Student: The target is the chemotaxis protein CheW from Effusibacillus: MAIETTKAIICKIGQEEYALDVSHVLSIERLQNIRSMPHTEEYMAGIMELRGSVVPVMNLRVWLGFGKAGDVDQDHKRIVVTESNGQKLGLIVDAATDVLDIAKETLQAVEMQQGAREVNQVVNLDGRLILVLNVPNLIKQLDVSIFDNMETA

The starting minibinder is: MTREELFERAVRALVERLRRAVDDGDEAAIEEARRIFRELLGFDDDEFEEGLEQLKRSDDPSGLFIIYARGQDRYYDALDALERELQ

A model of the two together, with the target as the first chain:
Amino acid sequence: MAIETTKAIICKIGQEEYALDVSHVLSIERLQNIRSMPHTEEYMAGIMELRGSVVPVMNLRVWLGFGKAGDVDQDHKRIVVTESNGQKLGLIVDAATDVLDIAKETLQAVEMQQGAREVNQVVNLDGRLILVLNVPNLIKQLDVSIFDNMETA
Amino acid sequence: MTREELFERAVRALVERLRRAVDDGDEAAIEEARRIFRELLGFDDDEFEEGLEQLKRSDDPSGLFIIYARGQDRYYDALDALERELQ
Repeated sequence: MAIETTKAIICKIGQEEYALDVSHVLSIERLQNIRSMPHTEEYMAGIMELRGSVVPVMNLRVWLGFGKAGDVDQDHKRIVVTESNGQKLGLIVDAATDVLDIAKETLQAVEMQQGAREVNQVVNLDGRLILVLNVPNLIKQLDVSIFDNMETA
Repeated sequence: MTREELFERAVRALVERLRRAVDDGDEAAIEEARRIFRELLGFDDDEFEEGLEQLKRSDDPSGLFIIYARGQDRYYDALDALERELQ
């Protein structure tokens, strides 16, 4: 029986590493050309134009509660553009550093008490604890919140 | 085969050649790879240097190069150019 793996991009956000399933990643963009939007949540950085489409962009560091991004090299910051069920979302990360195959049997479920329900698995790779970000769950959460907040503008 | 699959195959071949050049200390081959990534794929020097760092650390450095290439303004131009080179 073959070992099942998933391919993930590894991102740094704050002091932690996060894995995102590559199947939900469209591209990695330079952190530039984000247009701010009034009356949005603090974690919403704004919107970007990507090949004729308008894509909302969020600051994942702020969403996860790691505070201000003042101690990370701005030249390494990227926008990871994700997609699920036809909806696109740009995620500002502190760096996008690696692509790995993760054996599914090494994934361990976790229960986050408050907040980040989109982080529901971890993997331990030789002492590196990497948190798994569930992109479809994140987009689903924000889809509802974004519609409610943006319609009041 | 789609032109996207052809692109990924071409990038994987280029990265393998780059990996060998780095392992061998072949600076001329490294600079040739830098030129190819710049001219055909739109990488700037910072993006290429990030890719070089990942060659030293990553289990799949081709994957990172591919994803960065998709974010380039010239991505579709690169696909078209690659398709013409193979005809």

Every effect on binding here is a prediction from a computed structure, and neither structures nor outcomes are measured.

What happens when the binder changes Y to F at position 68 and G to D at position 71?

Tutor: The modelled interface deteriorates. These edits remove a hydroxyl and add an acid in the binder's fourth helix, but neither the start nor the mutant has a reliable placement on CheW, so contacts cannot explain the drop. The start remains the working design.

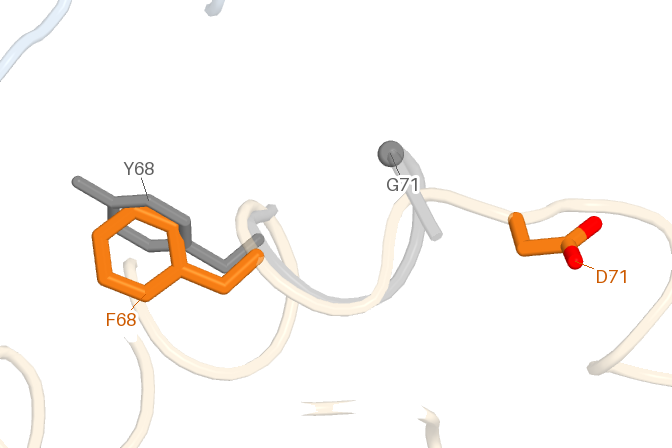
Y to F at position 68 and G to D at position 71, with no target residue near enough to draw; close-ups show old side chains gray, new ones orange and target residues blue. Dashes in these pictures mark polar contacts in a single prediction; the text goes by what most predictions agree on, which may be fewer bonds.

Student: What about S to H at position 58 with R to V at position 70?

Tutor: Predicted affinity falls. A loop gains a ring and the fourth helix loses a positive charge, while the binder's position stays uncertain.

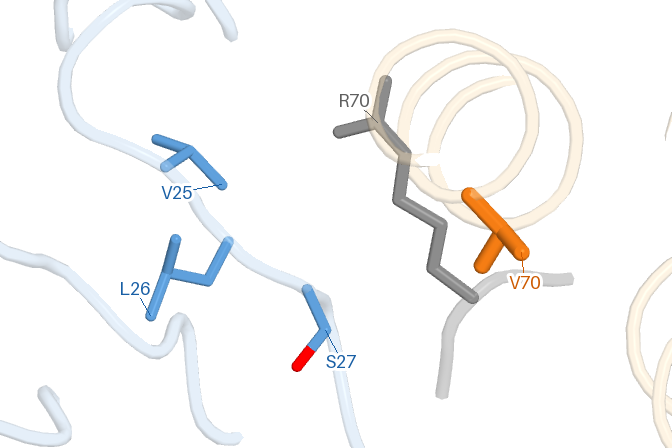
R to V at position 70, with target V25, L26 and S27.

Student: And E to A at position 50 with R to E at position 57?

Tutor: This pair is predicted to diminish binding. It removes one charge and reverses another in the third helix, with no trustworthy contacts before or after.

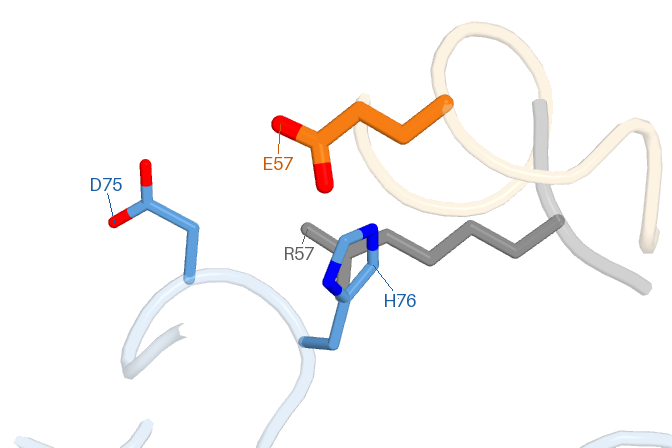
R to E at position 57, with target D75 and H76.

Student: How about Q to N at position 54 and Y to F at position 76?

Tutor: The modelled interface worsens. Shortening an amide in the third helix and removing a hydroxyl in the fifth leaves the docking unresolved.

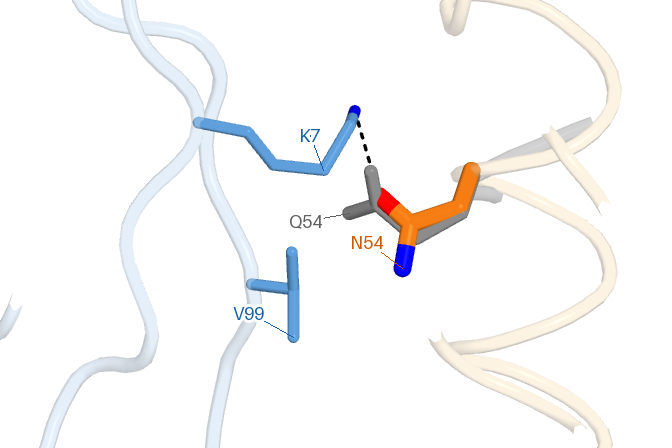
Q to N at position 54, with target K7 and V99.

Student: Suppose we change L to Y at position 64 and R to F at position 70.

Tutor: Predicted affinity drops. Aromatic rings can offer broad packing surfaces, but these two in the fourth helix bring no settled fit.

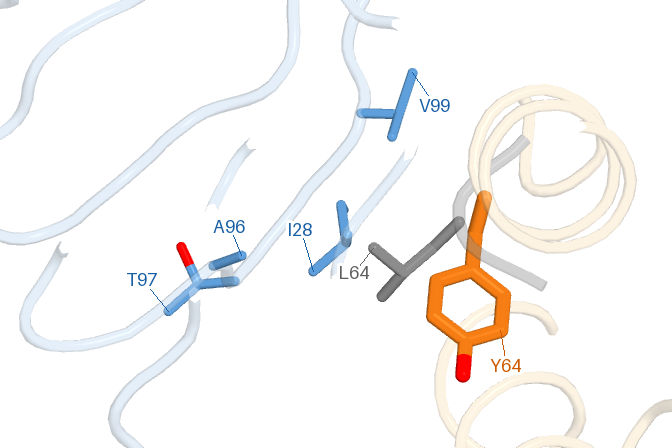
L to Y at position 64, with target I28, A96, T97 and V99.

Student: What does Y to F at position 68 do alongside R to P at position 70?

Tutor: It is predicted to diminish binding. Proline lacks the backbone NH a helix relies on and might distort the fourth helix, though that is a guess without a dependable pose.

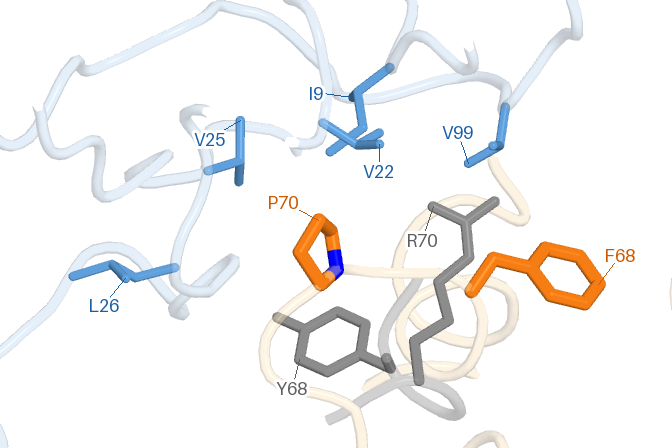
R to P at position 70 and Y to F at position 68, with target I9, V22, V25, L26 and V99.

Student: And R to G at position 57 with L to Y at position 64?

Tutor: The modelled interface deteriorates. Glycine tends to loosen helices, but the placement is still too uncertain to blame either edit.

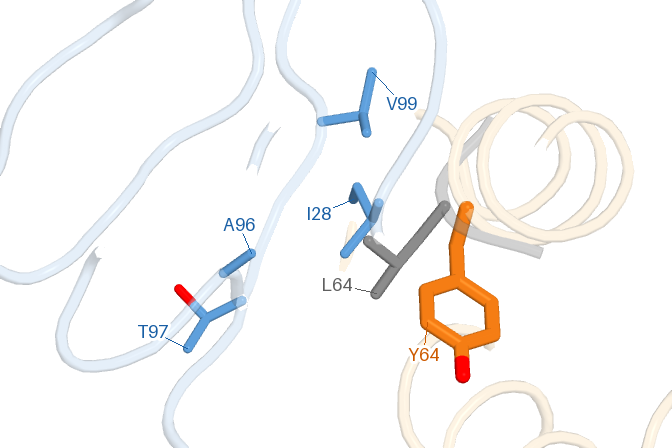
L to Y at position 64, with target I28, A96, T97 and V99.

Student: What about S to N at position 58 alone?

Tutor: Predicted affinity falls. One polar loop residue replaces another, and there are no reliable contacts to say why it matters. The working design is still the start.

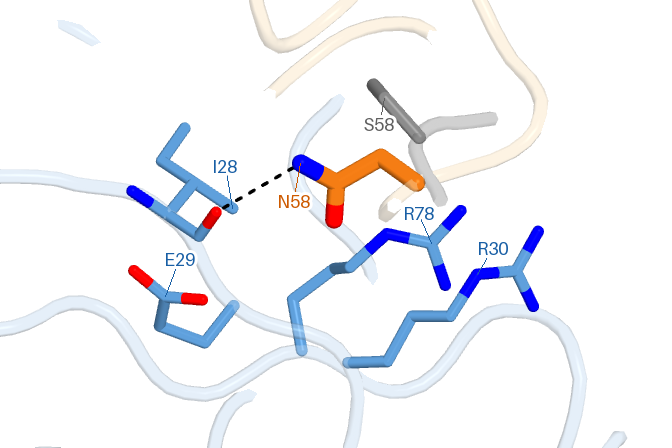
S to N at position 58, with target I28, E29, R30 and R78.

Student: And D to F at position 46?

Tutor: That is predicted to boost binding greatly. The binder now takes a defined position, with F46 in its third helix resting against target H76 and R78. An acid might seem the natural partner for arginine, but a flat ring can lie against both histidine and arginine, and it probably provides an anchor that aspartate did not. This mutant becomes the working design.

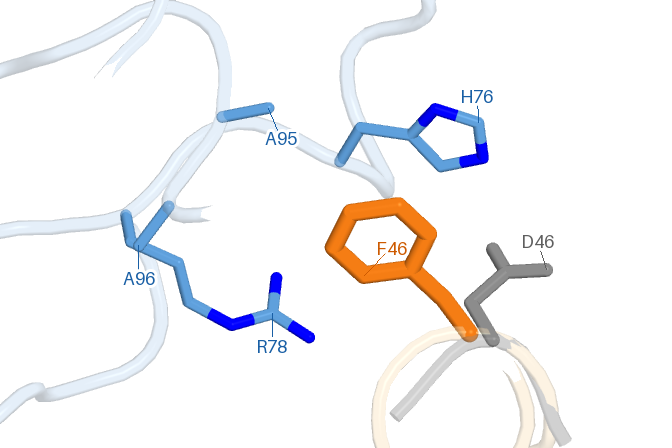
D to F at position 46, with target H76, R78, A95 and A96.

Student: From there, what happens with G to E at position 42 and D to P at position 44?

Tutor: Predicted affinity falls sharply. In the working design, this binder loop hydrogen-bonds to target R30 through the backbone of G42, while D44 forms salt bridges with target R30 and R78. The mutant has no reliable placement. Proline removes that charge pairing, and replacing glycine may restrict the loop's shape; either could be responsible.

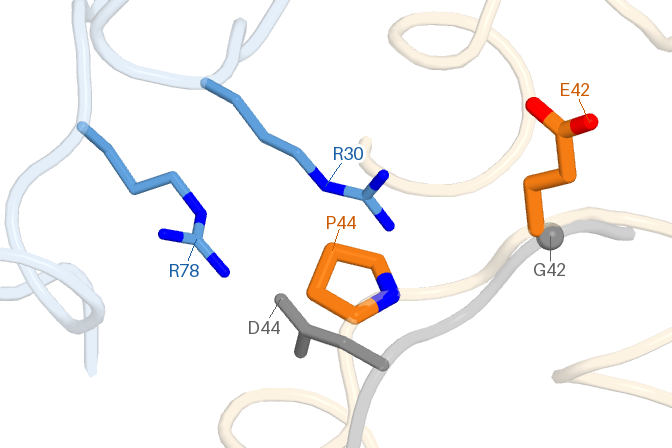
D to P at position 44 and G to E at position 42, with target R30 and R78.

Student: How about R to I at position 57 and R to E at position 70?

Tutor: The modelled interface deteriorates severely. Binder R57 had a salt bridge with target D98, and binder R70 a hydrogen bond to target R51 involving the backbone. Now the whole pose is uncertain. Isoleucine cannot pair with an acid, which is a plausible cost, but the charge reversal at 70 may contribute too.

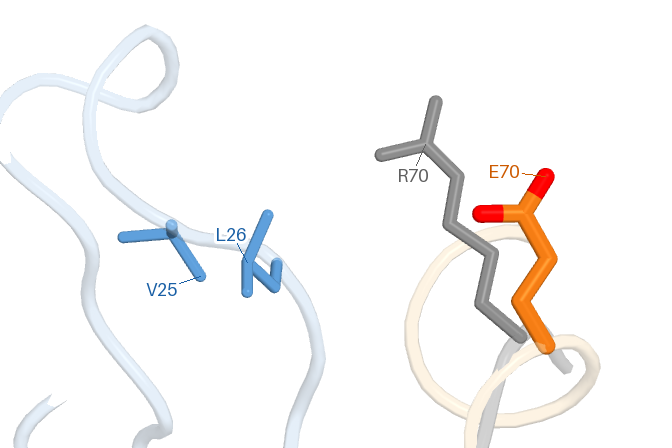
R to E at position 70, with target V25 and L26.

Student: What about Y to F at position 68 with Q to L at position 72?

Tutor: They are predicted to diminish binding. Binder Y68 lies against target I28 and hydrogen-bonds to the backbone of target A96; phenylalanine keeps the packing but loses the bond. In the binder's loop, Q72 and L72 both merely graze target R30. Binder Q54 gains a hydrogen bond to the backbone of target V99, yet that does not compensate. The missing hydroxyl is a likely cost, though it is not isolated.

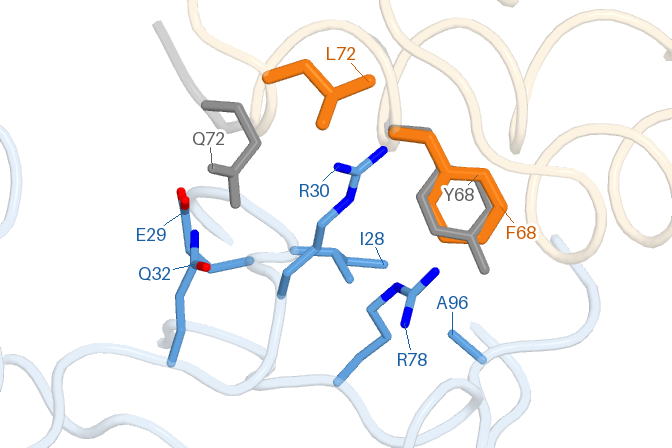
Y to F at position 68 and Q to L at position 72, with target I28, E29, R30, Q32, R78 and A96.

Student: And Q to N at position 72 by itself?

Tutor: Predicted affinity falls. The shorter amide brushes target R30 and R51, where glutamine brushed only R30, and binder Q54 again bonds to the backbone of target V99. These contacts do not explain the loss, but it suggests that the leucine at 72 could also have mattered.

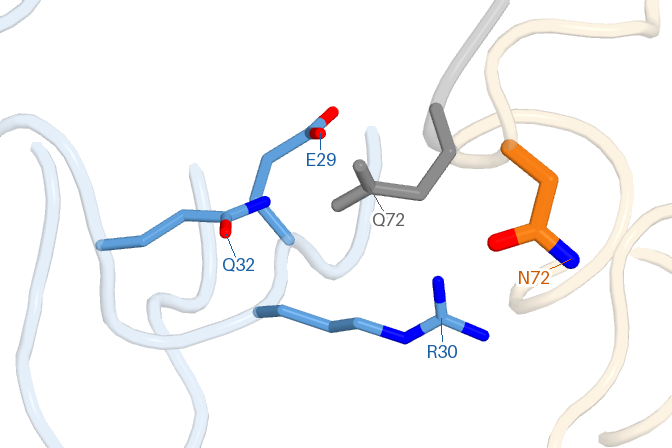
Q to N at position 72, with target E29, R30 and Q32.

Student: What comes of D to W at position 44 and G to Y at position 63?

Tutor: The modelled interface deteriorates. Tryptophan cannot make the salt bridges from binder D44 to target R30 and R78, and tyrosine adds a large ring where G63 only skimmed target V99. The placement becomes unreliable. Both mutants lacking D44 lose the pose, which suggests the acid matters, although each carries a second edit.

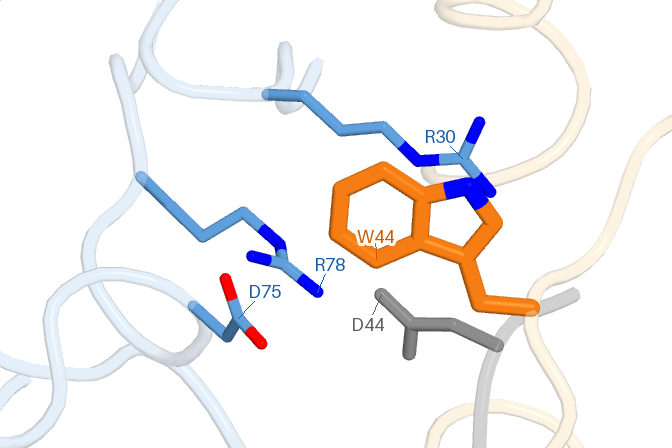
D to W at position 44, with target R30, D75 and R78.

Student: And L to N at position 64 with D to E at position 73?

Tutor: Predicted affinity plunges. Binder L64 was packed against target V99, whereas D73, in a binder loop, made only glancing contact with target R51. The mutant has no settled pose. Putting a polar amide against a hydrophobic valine seems the likelier cause, though the longer acid cannot be cleared.

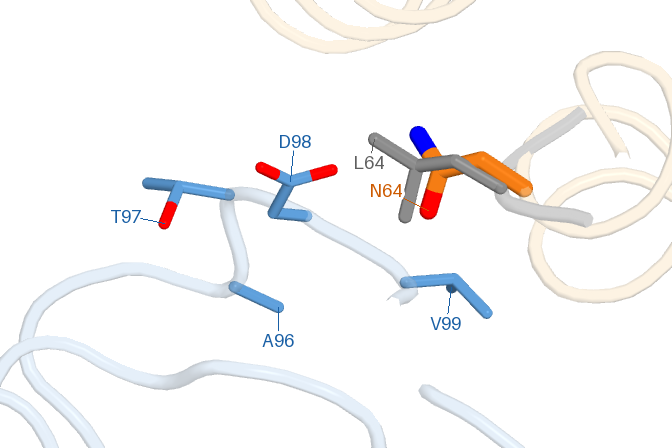
L to N at position 64, with target A96, T97, D98 and V99.

Student: What about E to I at position 50 and G to I at position 63?

Tutor: The modelled interface improves greatly. Binder E50 hardly reached target A96 and T97, while I50 sits against T97. Binder G63 skimmed target V99, while I63 packs against both V99 and K7. The isoleucines probably fill space along the target's strands, where even threonine and lysine offer nonpolar surface, though the credit cannot be divided between them.

Nearby, binder L64 adds packing against target D98, Q54 bonds to the backbone of target V99, and I67 forms a backbone-to-backbone hydrogen bond with target I28. Binder D60 loses its salt bridge with target K7, and I67 its contact with target V22. Both edits join F46 in the working design.

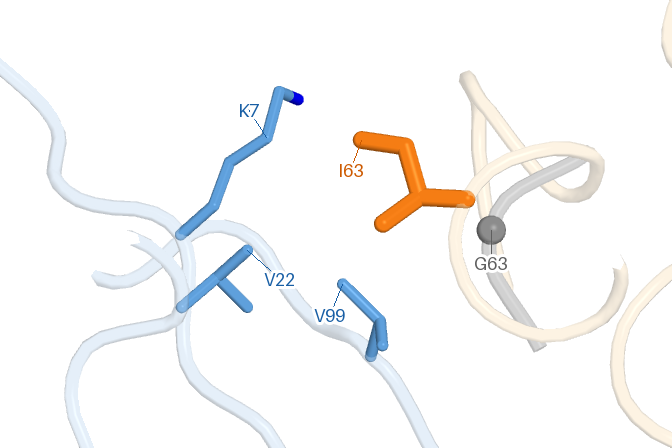
G to I at position 63, with target K7, V22 and V99.

Student: How does I to L at position 67 fare?

Tutor: It is predicted to boost binding. Leucine keeps the packing against target V25 and I28 and the backbone bond to I28, but gives up contact with target S27. The contacts alone do not explain the gain; leucine suits helices better than isoleucine and may seat the fourth helix more comfortably. The working design takes this edit.

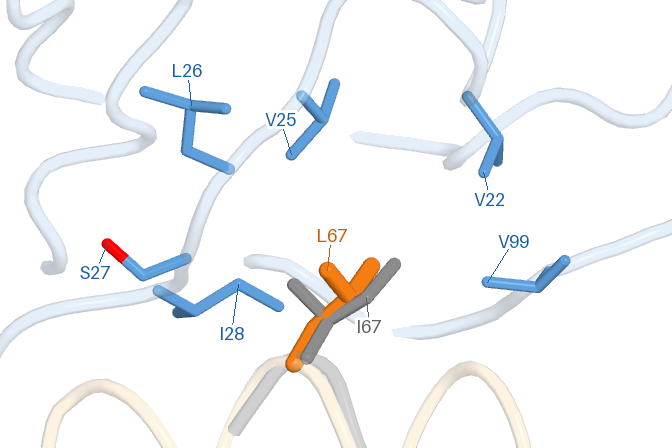
I to L at position 67, with target V22, V25, L26, S27, I28 and V99.

Student: And L to H at position 64?

Tutor: Predicted affinity falls steeply. Leucine packed against target D98 and V99, and histidine retains only V99. The binder's third helix also loses packing: E47 against target R78, I50 against target T97, and Q54 against target V99. Binder Q54 and S58 gain hydrogen bonds to the target backbone at T97 and V99, respectively, but binder D59 comes close to the similarly charged target D101. The polar ring apparently fits poorly and shifts its neighbours.

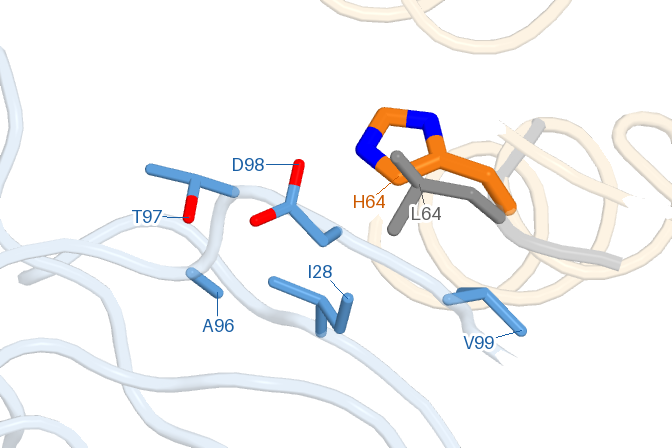
L to H at position 64, with target I28, A96, T97, D98 and V99.

Student: What about Y to W at position 75?

Tutor: The modelled interface deteriorates. Y75, in the binder's fifth helix, lightly touched target R51, and tryptophan makes no lasting target contact. Hydrogen bonds from binder Q72 to target R30 and from binder D73 to target Q32 disappear, so the larger ring may disturb the adjacent loop. Binder S58 gains a bond to the backbone of target V99, while binder D59 again approaches target D101. This edit is left out.

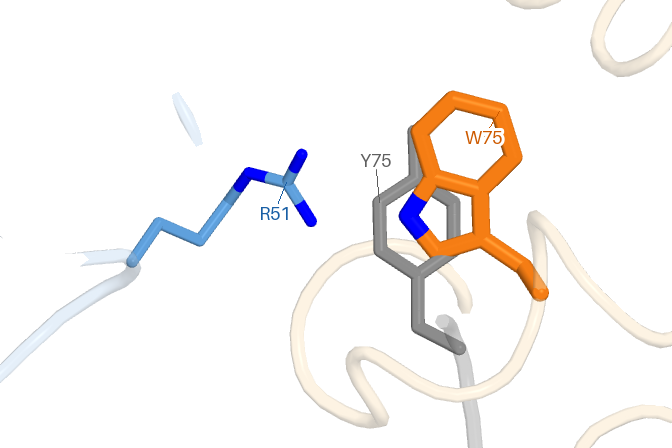
Y to W at position 75, with target R51.

Student: Which design is best overall?

Tutor: The one with D to F at position 46, E to I at position 50, G to I at position 63 and I to L at position 67. Its predicted binding is far better than the start's, and its modelled interface is confident. Its sequence is: MTREELFERAVRALVERLRRAVDDGDEAAIEEARRIFRELLGFDDFEFEIGLEQLKRSDDPSILFILYARGQDRYYDALDALERELQ

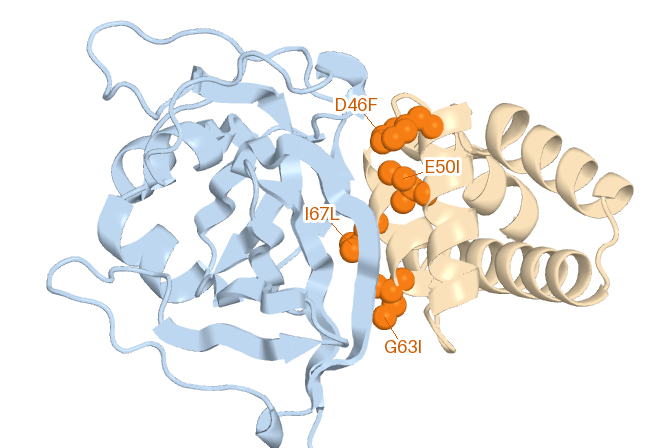
The whole final complex, with the target pale blue, the binder pale orange and side chains that differ from the start as orange spheres.

Student: So what does this target want from a binder?

Tutor: The predictions favor nonpolar packing bordered by complementary charges. An aromatic ring at binder position 46 covers target H76 and R78. Aliphatic side chains line the target's strands: binder I50 on T97, I63 on K7 and V99, L64 on D98 and V99, and L67 on V25 and I28. The single edits at 46, 64 and 67 give the clearest evidence.

Around that core, the modelled interface pairs binder acids D44 and E47 with target R30, E47 also with target R78, binder R57 with target D98, and binder D60, whose salt bridge is back in the final design, with target K7. Binder Q54, Y68 and R70 hydrogen-bond to the target backbone at V99, A96 and L26, while binder G42, Q72, D73 and Y76 bond to target R30, R30, Q32 and R51, respectively. These roles rest mostly on contacts and paired edits, so they are less certain.

The predictions argue against polar replacements for binder L64, shortening Q72 or enlarging Y75 to tryptophan. More tentatively, they favor keeping the charges at binder positions 44 and 57 and the hydroxyl at 68.